# Fitting a minibinder to the surface of GreA

A surface that mixes nonpolar side chains, charged groups and loop backbone poses a chemical problem: a binder must cover the greasy parts without stripping water from polar atoms and leaving them unpaired. Our site, on the transcription elongation factor GreA from Bacillaceae, is such a surface. All structures and effects on binding described here are computed by structure prediction, not measured in a laboratory.

Target sequence: MLEVIKLNNQQKYYLTDEQKNQRQARLEEIINIELPKNAEEIERAKAQGDLSENAEYDAAKEHQAKLYKEKTELENLLNNAIIIKENESNDKVEIGHSVTIEWSDGKTEVIKLLGYGNGKTEISIDSPLGSSLIGKRINDSVIIEAPIGRLQLKVLEIN

Starting minibinder: LRELARRAKRLAEMMIKEVDDPDLKRVLRKAVRLINRVIAGKLSGREVANSPTAHALMYFYIYSDDKDLRDLIKALSQLVVQMAEAD

This is the structural model for those sequences.
């Protein structure tokens, strides 16, 4: 899932290492496998002449266009990616995690930390709640300071 | 003291008109009533800070980066500080 945050004059993509590896692997598959295979399909359609139908040749060319479009999009994505370091054991809260928290009154909630949030289940890392959770560990007690008081929570799970 | 409370009241009333969330509207209306009691001299700063209304506003505040809600909470905080210094 791609998240887009504009920073001044540039469009940036936030990816985990795993997401980057998946995109890189797809790009390599297009270049080394799909495009060569498609080129053979085009040549085979041409070699069959009229019996191979214009439809087979046209479909292969349409597929080629889709592959080049996907290749270009992946290259742009990877060239403008900012890698979010993913903790392999999920032992510290980072952007992209879903965090289960327990408030001091015993109420529990699951929230997802993102670069942009909806203020309910998806919380911006720039919000008071989101910023207070970044870097915390399971079982940490967290105090959130607000202008008129303090709220306390405990981190129960990081996923 | 009264000027700060009136400013906080005006902000809360403005937000009531702009907010779509019925739960937040309900809490904001309670905040207006709380501020009116402060203006009438019927509440201390500690009573404001510890009120269920202030607690509910803080939960809404920490879940979002809404500037108007932050401004409301900040005004209430300043009111609490001024009242505590007078006590």
């Amino acid at each position: 899932m791609l998240e887009v945050i504009k920073l001044n004059n540039q469009q940036k993509y936030y990816l985990t290492d795993e997401q980057k590896n998946q995109r890189q692997a797809r790009l390599e598959e297009i270049i080394n496998i799909e495009l060569p295979k498609n080129a053979e399909e085009i040549e085979r359609a041409k070699a069959q002449g009229d019996l191979s139908e214009n439809a087979e040749y046209d479909a292969a060319k349409e597929h080629q266009a889709k592959l080049y479009k996907e290749k270009t999009e992946l290259e742009n994505l990877l060239n403008n990616a900012i890698i979010i370091k993913e903790n392999e054991s999920n032992d510290k809260v980072e952007i992209g995690h879903s965090v289960t928290i327990e408030w001091s009154d015993g109420k529990t909630e699951v929230i997802k930390l993102l670069g942009y949030g909806n203020g309910k289940t998806e919380i911006s890392i720039d919000s008071p709640l989101g910023s207070s959770l970044i870097g915390k560990r399971i079982n940490d007690s967290v105090i959130i300071e607000a202008p008129i008081g303090r709220l306390q929570l405990k981190v129960l799970e990081i996923n | 003291l009264r000027e700060l409370a009136r400013r906080a009241k005006r902000l809360a009333e403005m937000m009531i008109k702009e907010v779509d969330d019925p739960d937040l509207k309900r809490v904001l209306r309670k905040a207006v009533r709380l501020i009116n009691r402060v203006i009438a001299g019927k509440l201390s700063g500690r009573e404001v800070a510890n009120s269920p209304t202030a607690h509910a506003l803080m939960y809404f505040y920490i879940y979002s980066d809404d500037k108007d809600l932050r401004d409301l909470i900040k005004a209430l905080s300043q009111l609490v500080v001024q009242m505590a210094e007078a006590d």

The 87-residue binder meets GreA mainly through its helices 4 and 5. They face the target's loop from Ala146 to Gly149 and a nonpolar patch formed by Trp103, Pro128, Leu129, Ile144 and Leu151. Every residue numbered above 100 belongs to the target, and all others named here belong to the binder. Each design is made from, and compared with, the best one so far, called the working design.

## The target loop and the binder helices facing it

The first design carries M58D, in helix 4, where the methionine lies against the target's Ala146, Ile148, Gly149 and Leu151. This mutation is expected to enhance affinity greatly, and it enters the working design. Asp58 still touches Ala146 and Ile148 and now forms hydrogen bonds to the backbone of Ile148 and Gly149. Its carboxylate probably satisfies backbone NH groups that methionine can only cover.

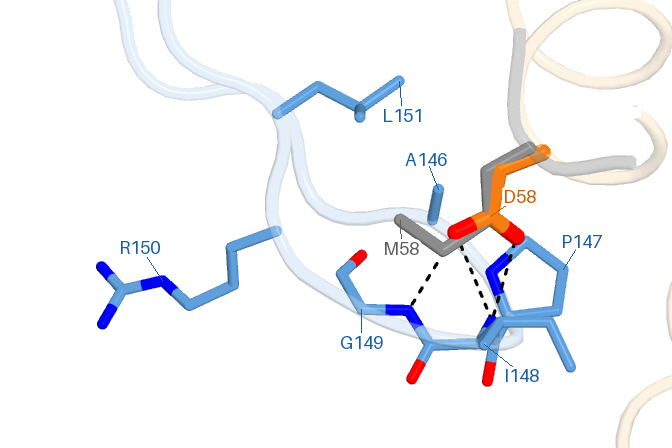
M58D beside target residues Ala146 to Leu151, with the old side chain in gray, the new one in orange and the target's residues in blue. These views use one predicted model apiece and draw its polar contacts as dashes; the description keeps to bonds found in a majority of the models.

Next, D58F replaces that hydrogen-bonded aspartate, while D65H changes a binder loop residue resting on the target's Ser124. Predicted affinity drops sharply, so neither is kept. His65 still meets Ser124, and Phe58 spreads across residues from Ile144 to Leu151 without the backbone hydrogen bonds. Broader contact seems a poor exchange for those bonds, although the two mutations are not tested apart.

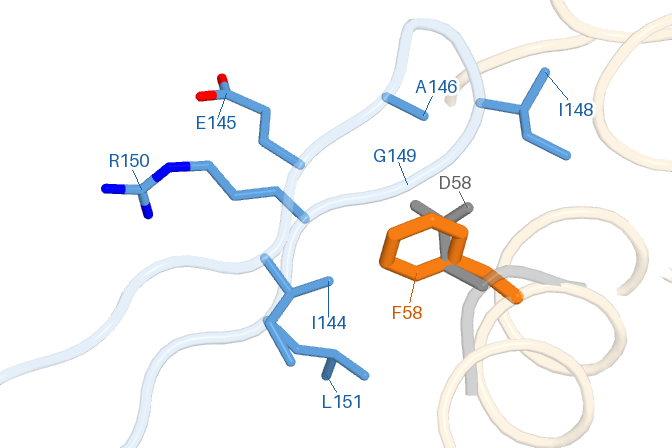
D58F near target residues Ile144, Ala146, Gly149 and Leu151, with the old binder laid onto the new pose.

D65G and S77G remove two side chains: Asp65, against Ser124, and Ser77 of helix 5, against Pro147 and Ile148. Together they are expected to enhance affinity, and both are carried forward. The glycines hardly reach the target, but Ala54 and Leu57 now meet Ile148, and Tyr61 meets Ala146. Less bulk may let helix 4 settle against the target loop; either mutation could be responsible.

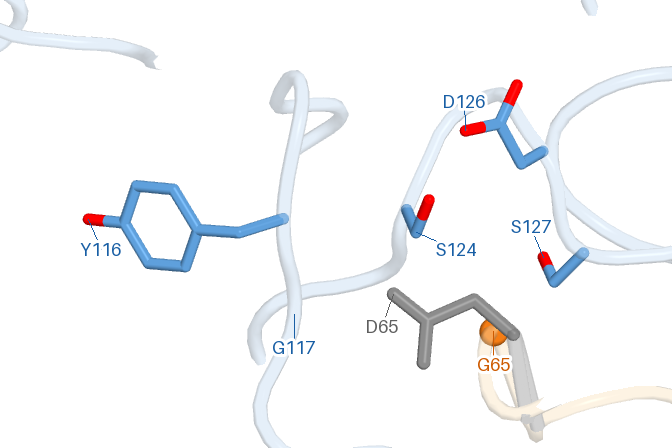
D65G near target residues Ser124, Asp126 and Ser127.

In helix 5, R70Y and V81T alter an arginine lying on Pro128 and a valine touching Ile148. A large reduction in affinity is expected, and the working design stands. Tyr70 contacts Pro147 instead of Pro128, Thr81 finds no lasting partner, and Leu57, Tyr61 and Lys74 lose contacts with the target loop. The cost may come from leaving Pro128, from placing a polar group by Ile148, or from both.

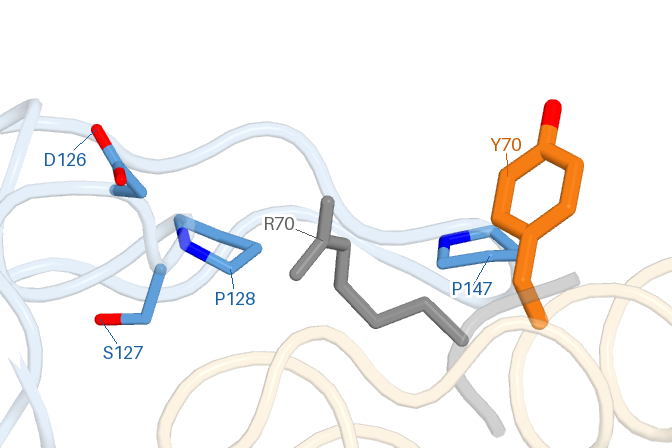
R70Y with target residues Pro128 and Pro147.

A49E changes a helix 3 alanine that only grazes Ile148, and D58L accompanies it, replacing the aspartate bonded to the target loop. The pair is expected to reduce affinity greatly and is set aside. Glu49 remains peripheral, while Leu58 touches Gly149 and Leu151 without hydrogen bonding. Leucine is close to aspartate in size, which suggests that polarity matters here, though Glu49 may contribute.

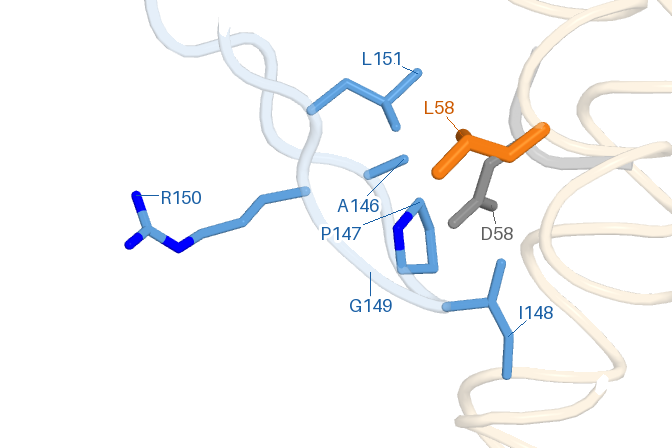
D58L beside target residues Ala146 to Leu151.

S64H, in the binder loop, comes with G77Y. Ser64 sits just at the reach of Ser127 and Pro128, as Gly77 does of Pro147 and Ile148. Modelled affinity is much lower, and both mutations are dropped. His64 stays marginal, whereas Tyr77 presses on the target loop, and Ala54, Leu57 and Val80 all lose Ile148. The ring plausibly acts as a wedge, though its effect is not isolated.

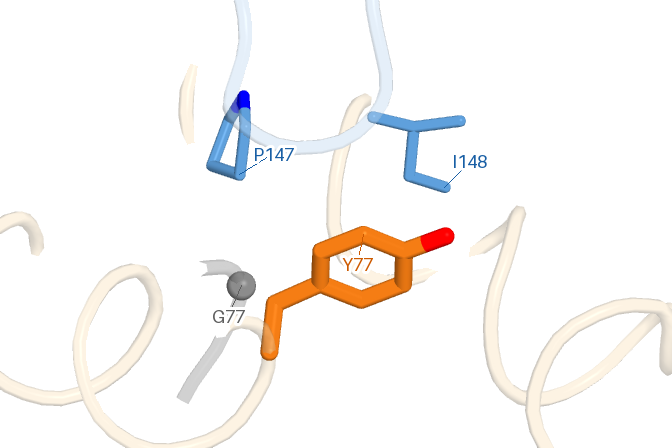
G77Y with target residues Pro147 and Ile148.

I73V shortens a helix 5 side chain that only brushes Pro147. Expected affinity is essentially unchanged, so Ile73 stays. Valine makes the same faint contact, suggesting that the missing carbon does little at this interface.

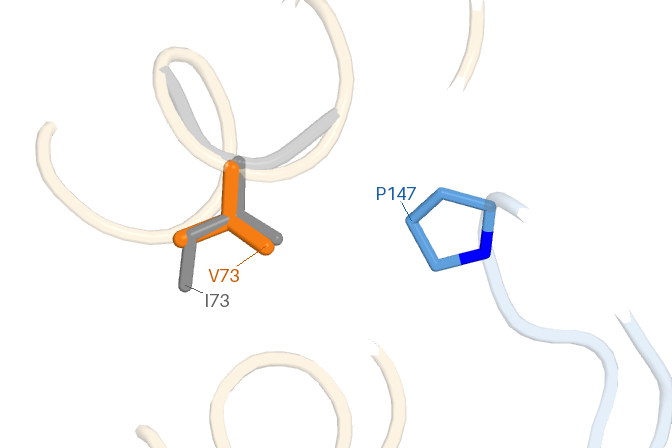
I73V beside the target's Pro147.

D58Q puts a longer, neutral amide in place of the aspartate, which touches Ala146, Ile148 and Leu151 and bonds to the loop backbone. This single mutation is expected to reduce affinity greatly, and Asp58 is retained. Gln58 keeps the hydrogen bonds to Ile148 and Gly149, so those bonds alone cannot explain the preference. Leu57 and Tyr61 lose loop contacts, and Asp23 loses its salt bridge to Lys120. Aspartate's charge, its short reach or both probably matter.

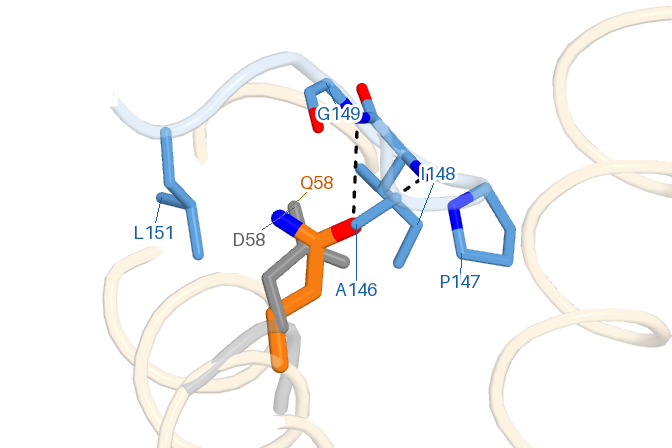
D58Q with target residues Ala146, Ile148, Gly149 and Leu151.

One helical turn away, A54F enlarges an alanine that sits against Ile148. The prediction is a steep fall in affinity, and alanine stays. Phe54 still touches Ile148, and His55 and Ile73 gain loop contacts, but Leu57 loses Ile148, Tyr61 loses Ala146 and Arg70 loses Pro128. The ring appears to shift the binder out of a close fit.

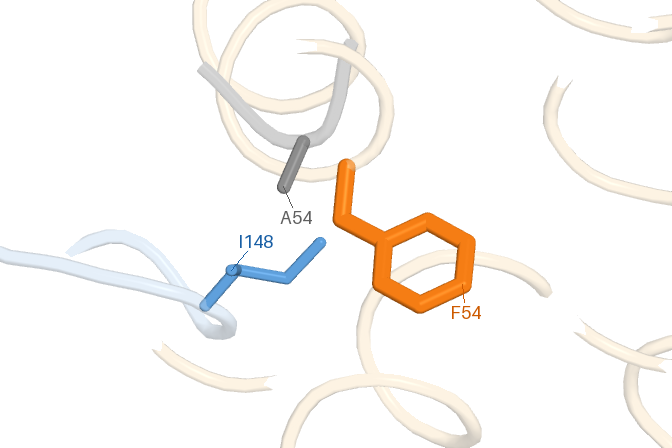
A54F beside the target's Ile148.

## The nonpolar patch and the rim of the interface

I62F changes the helix 4 residue nestled among Trp103, Pro128, Leu129, Ile144 and Leu151. It is expected to reduce affinity strongly and is not adopted. Phe62 has the same neighbours and keeps the hydrogen bond between its backbone and that of Leu129, so its own contacts do not explain the result. Tyr61 and Lys74 lose loop contacts, hinting that the larger, flat ring fits only by displacing other parts of the binder.

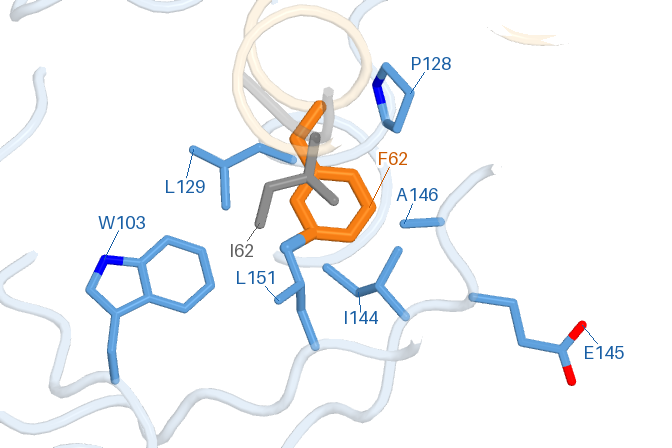
I62F among target residues Trp103, Pro128, Leu129, Ile144 and Leu151.

Out in helix 2, D23E lengthens an aspartate that forms a salt bridge with Lys120. Predicted affinity holds about level, and the working design keeps Asp23. Glu23 scarcely reaches the lysine, so this particular ion pair seems to contribute little, as is common where water competes for charges.

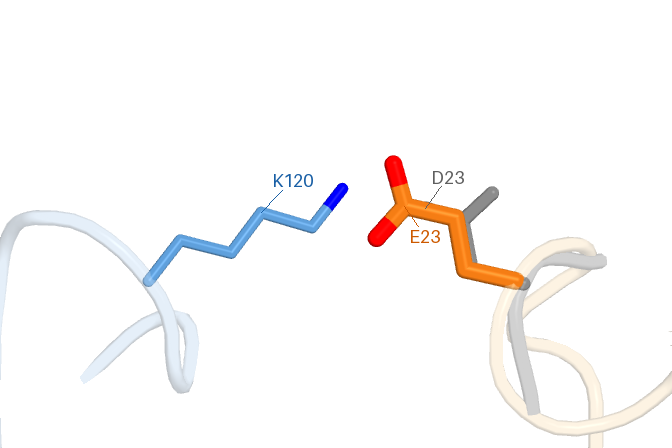
D23E near the target's Lys120.

D58S and L72N combine a change to the loop-binding aspartate with one at a helix 5 leucine that has no consistent target contact. This design is expected to reduce affinity and goes no further. Asn72 is also disengaged, while Ser58 only skims the loop and lacks the backbone hydrogen bonds. Serine is probably too short to make them, although asparagine could also weaken helix 5.

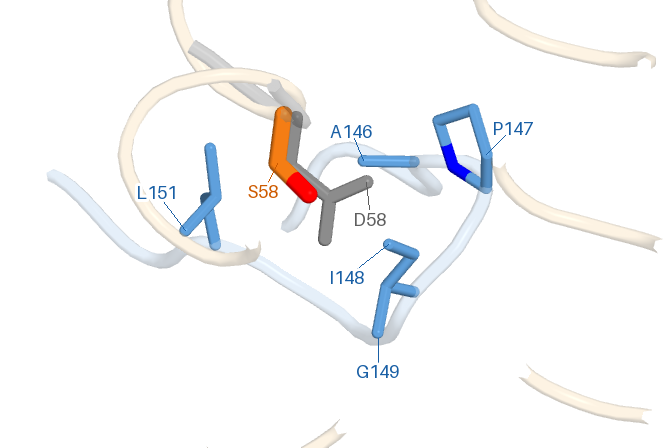
D58S with target residues Ala146 to Gly149 and Leu151.

A49I returns to the helix 3 alanine at the fringe of Ile148. No appreciable change in affinity is expected, and Ala49 remains. Ile49 does rest on Ile148, but Val80 loses its contact with the same residue, so the gain and loss may cancel.

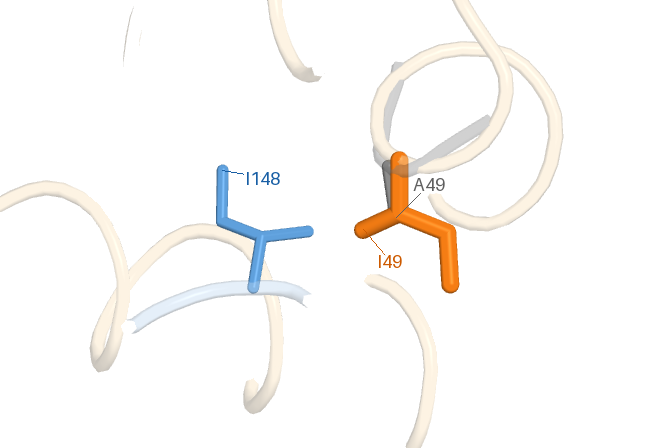
A49I beside the target's Ile148, with the old binder laid onto the new pose.

## The target strands at Trp103, Glu109 and Leu151

Y59M and Y63K replace two tyrosines in helix 4. Tyr59 leans on Trp103; Tyr63 touches Trp103, Gly119, Lys120, Ile123 and Leu129 and forms a hydrogen bond to Glu109. The combination is expected to enhance affinity and becomes the working design. Met59 reaches both Trp103 and Leu151, while Lys63 forms a salt bridge with Glu109 and still lies along Gly119, Ile123 and Leu129. Flexible nonpolar packing and charge pairing are both plausible benefits, and their shares cannot be separated.

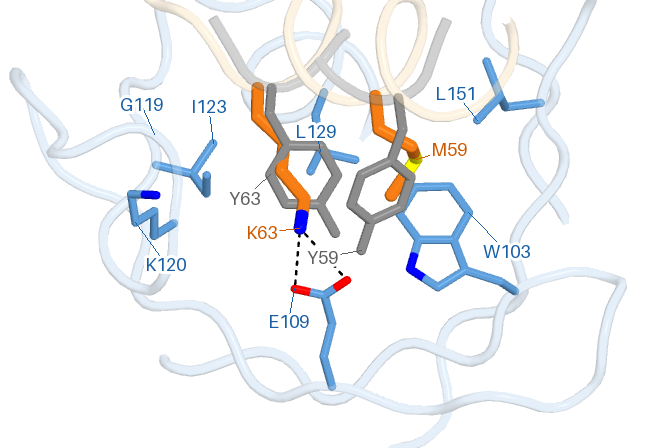
Y63K and Y59M with target residues Trp103, Glu109, Ile123, Leu129 and Leu151.

H55N alters a helix 4 histidine in contact with Leu151. Computed affinity is about the same, leaving His55 in place. Asn55 has almost no contact with the leucine, which suggests that this interaction is dispensable.

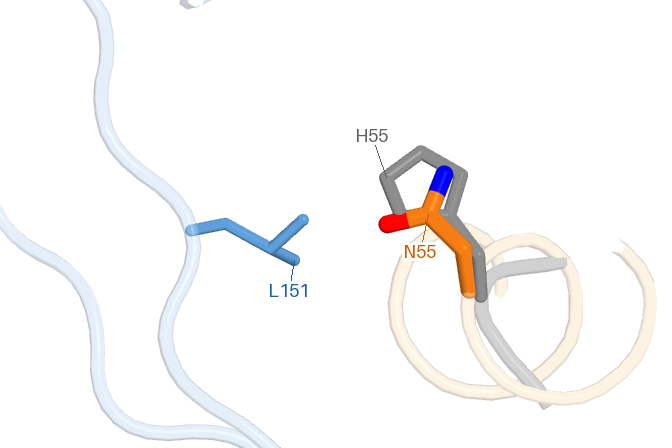
H55N beside the target's Leu151.

M59E puts a charge where methionine spans Trp103 and Leu151, and R70L removes one where arginine meets Pro128. Together they are expected to reduce affinity greatly, so neither is retained. Glu59 touches only Leu151, and Leu70 moves to Pro147. A carboxylate probably suits this nonpolar surface poorly, but the departure from Pro128, also seen with Tyr70, may matter too.

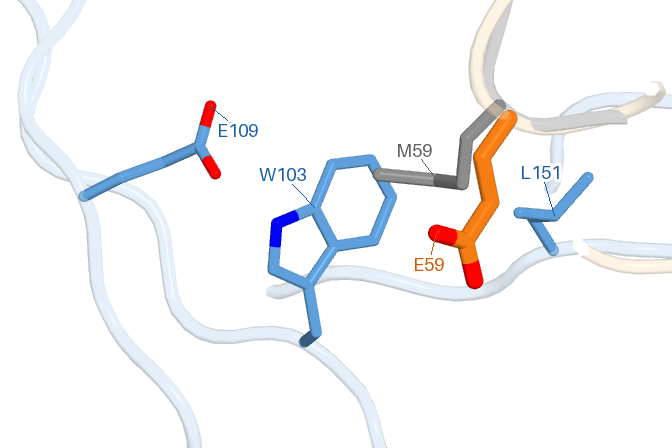
M59E with target residues Trp103, Glu109 and Leu151.

K63E reverses the charge paired with Glu109, while S64N changes the loop serine lightly touching Ser127 and Pro128. Reduced affinity is expected, and the working design is unchanged. Asn64 stays at the margin, but Glu63 places a negative charge close to Glu109, and Asp21 loses a salt bridge with Lys120. Repulsion is the likeliest explanation, though a cost from S64N cannot be excluded.

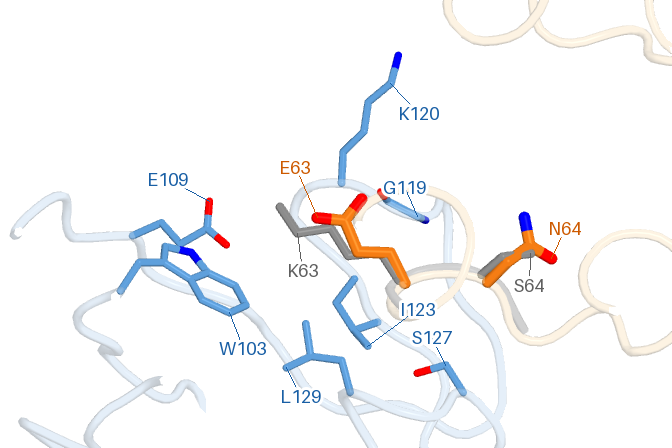
K63E and S64N near target residues Glu109, Gly119, Ile123 and Ser127.

## The interface as a whole

The best design in the series carries M58D, Y59M, Y63K, D65G and S77G, which together are expected to enhance affinity greatly over the start.

Final sequence: LRELARRAKRLAEMMIKEVDDPDLKRVLRKAVRLINRVIAGKLSGREVANSPTAHALDMFYIKSGDKDLRDLIKALGQLVVQMAEAD

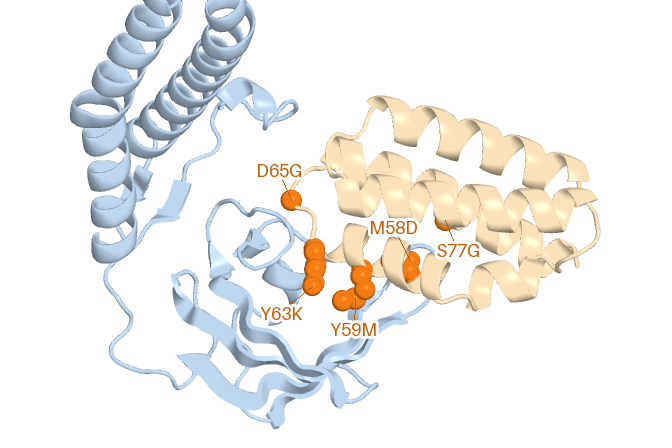
The final complex, with the target in pale blue, the binder in pale orange and the side chains that differ from the start as orange spheres.

The predictions favor a binder whose helix 4 matches each part of the GreA site. At position 58 they favor aspartate, short and charged, against the backbone of Ile148 and Gly149. At 62 they prefer isoleucine to phenylalanine in the nonpolar patch, and at 54 a small alanine beside Ile148, with Leu57 and Tyr61 completing the fit to the loop.

Evidence from paired mutations is less specific. It supports a flexible nonpolar residue at 59, a positive charge at 63 facing Glu109, glycines at 65 and 77, and keeping Arg70 on Pro128 and Val81 on Ile148. Positions 23, 49, 55 and 73 tolerate the single substitutions tried.

The predictions argue against aromatic bulk at 54, 62 and probably 77, against replacing Asp58, and, less certainly, against acidic residues at 59 or 63. On this surface they favor a close fit with well-placed polar groups over larger side chains that merely add contact.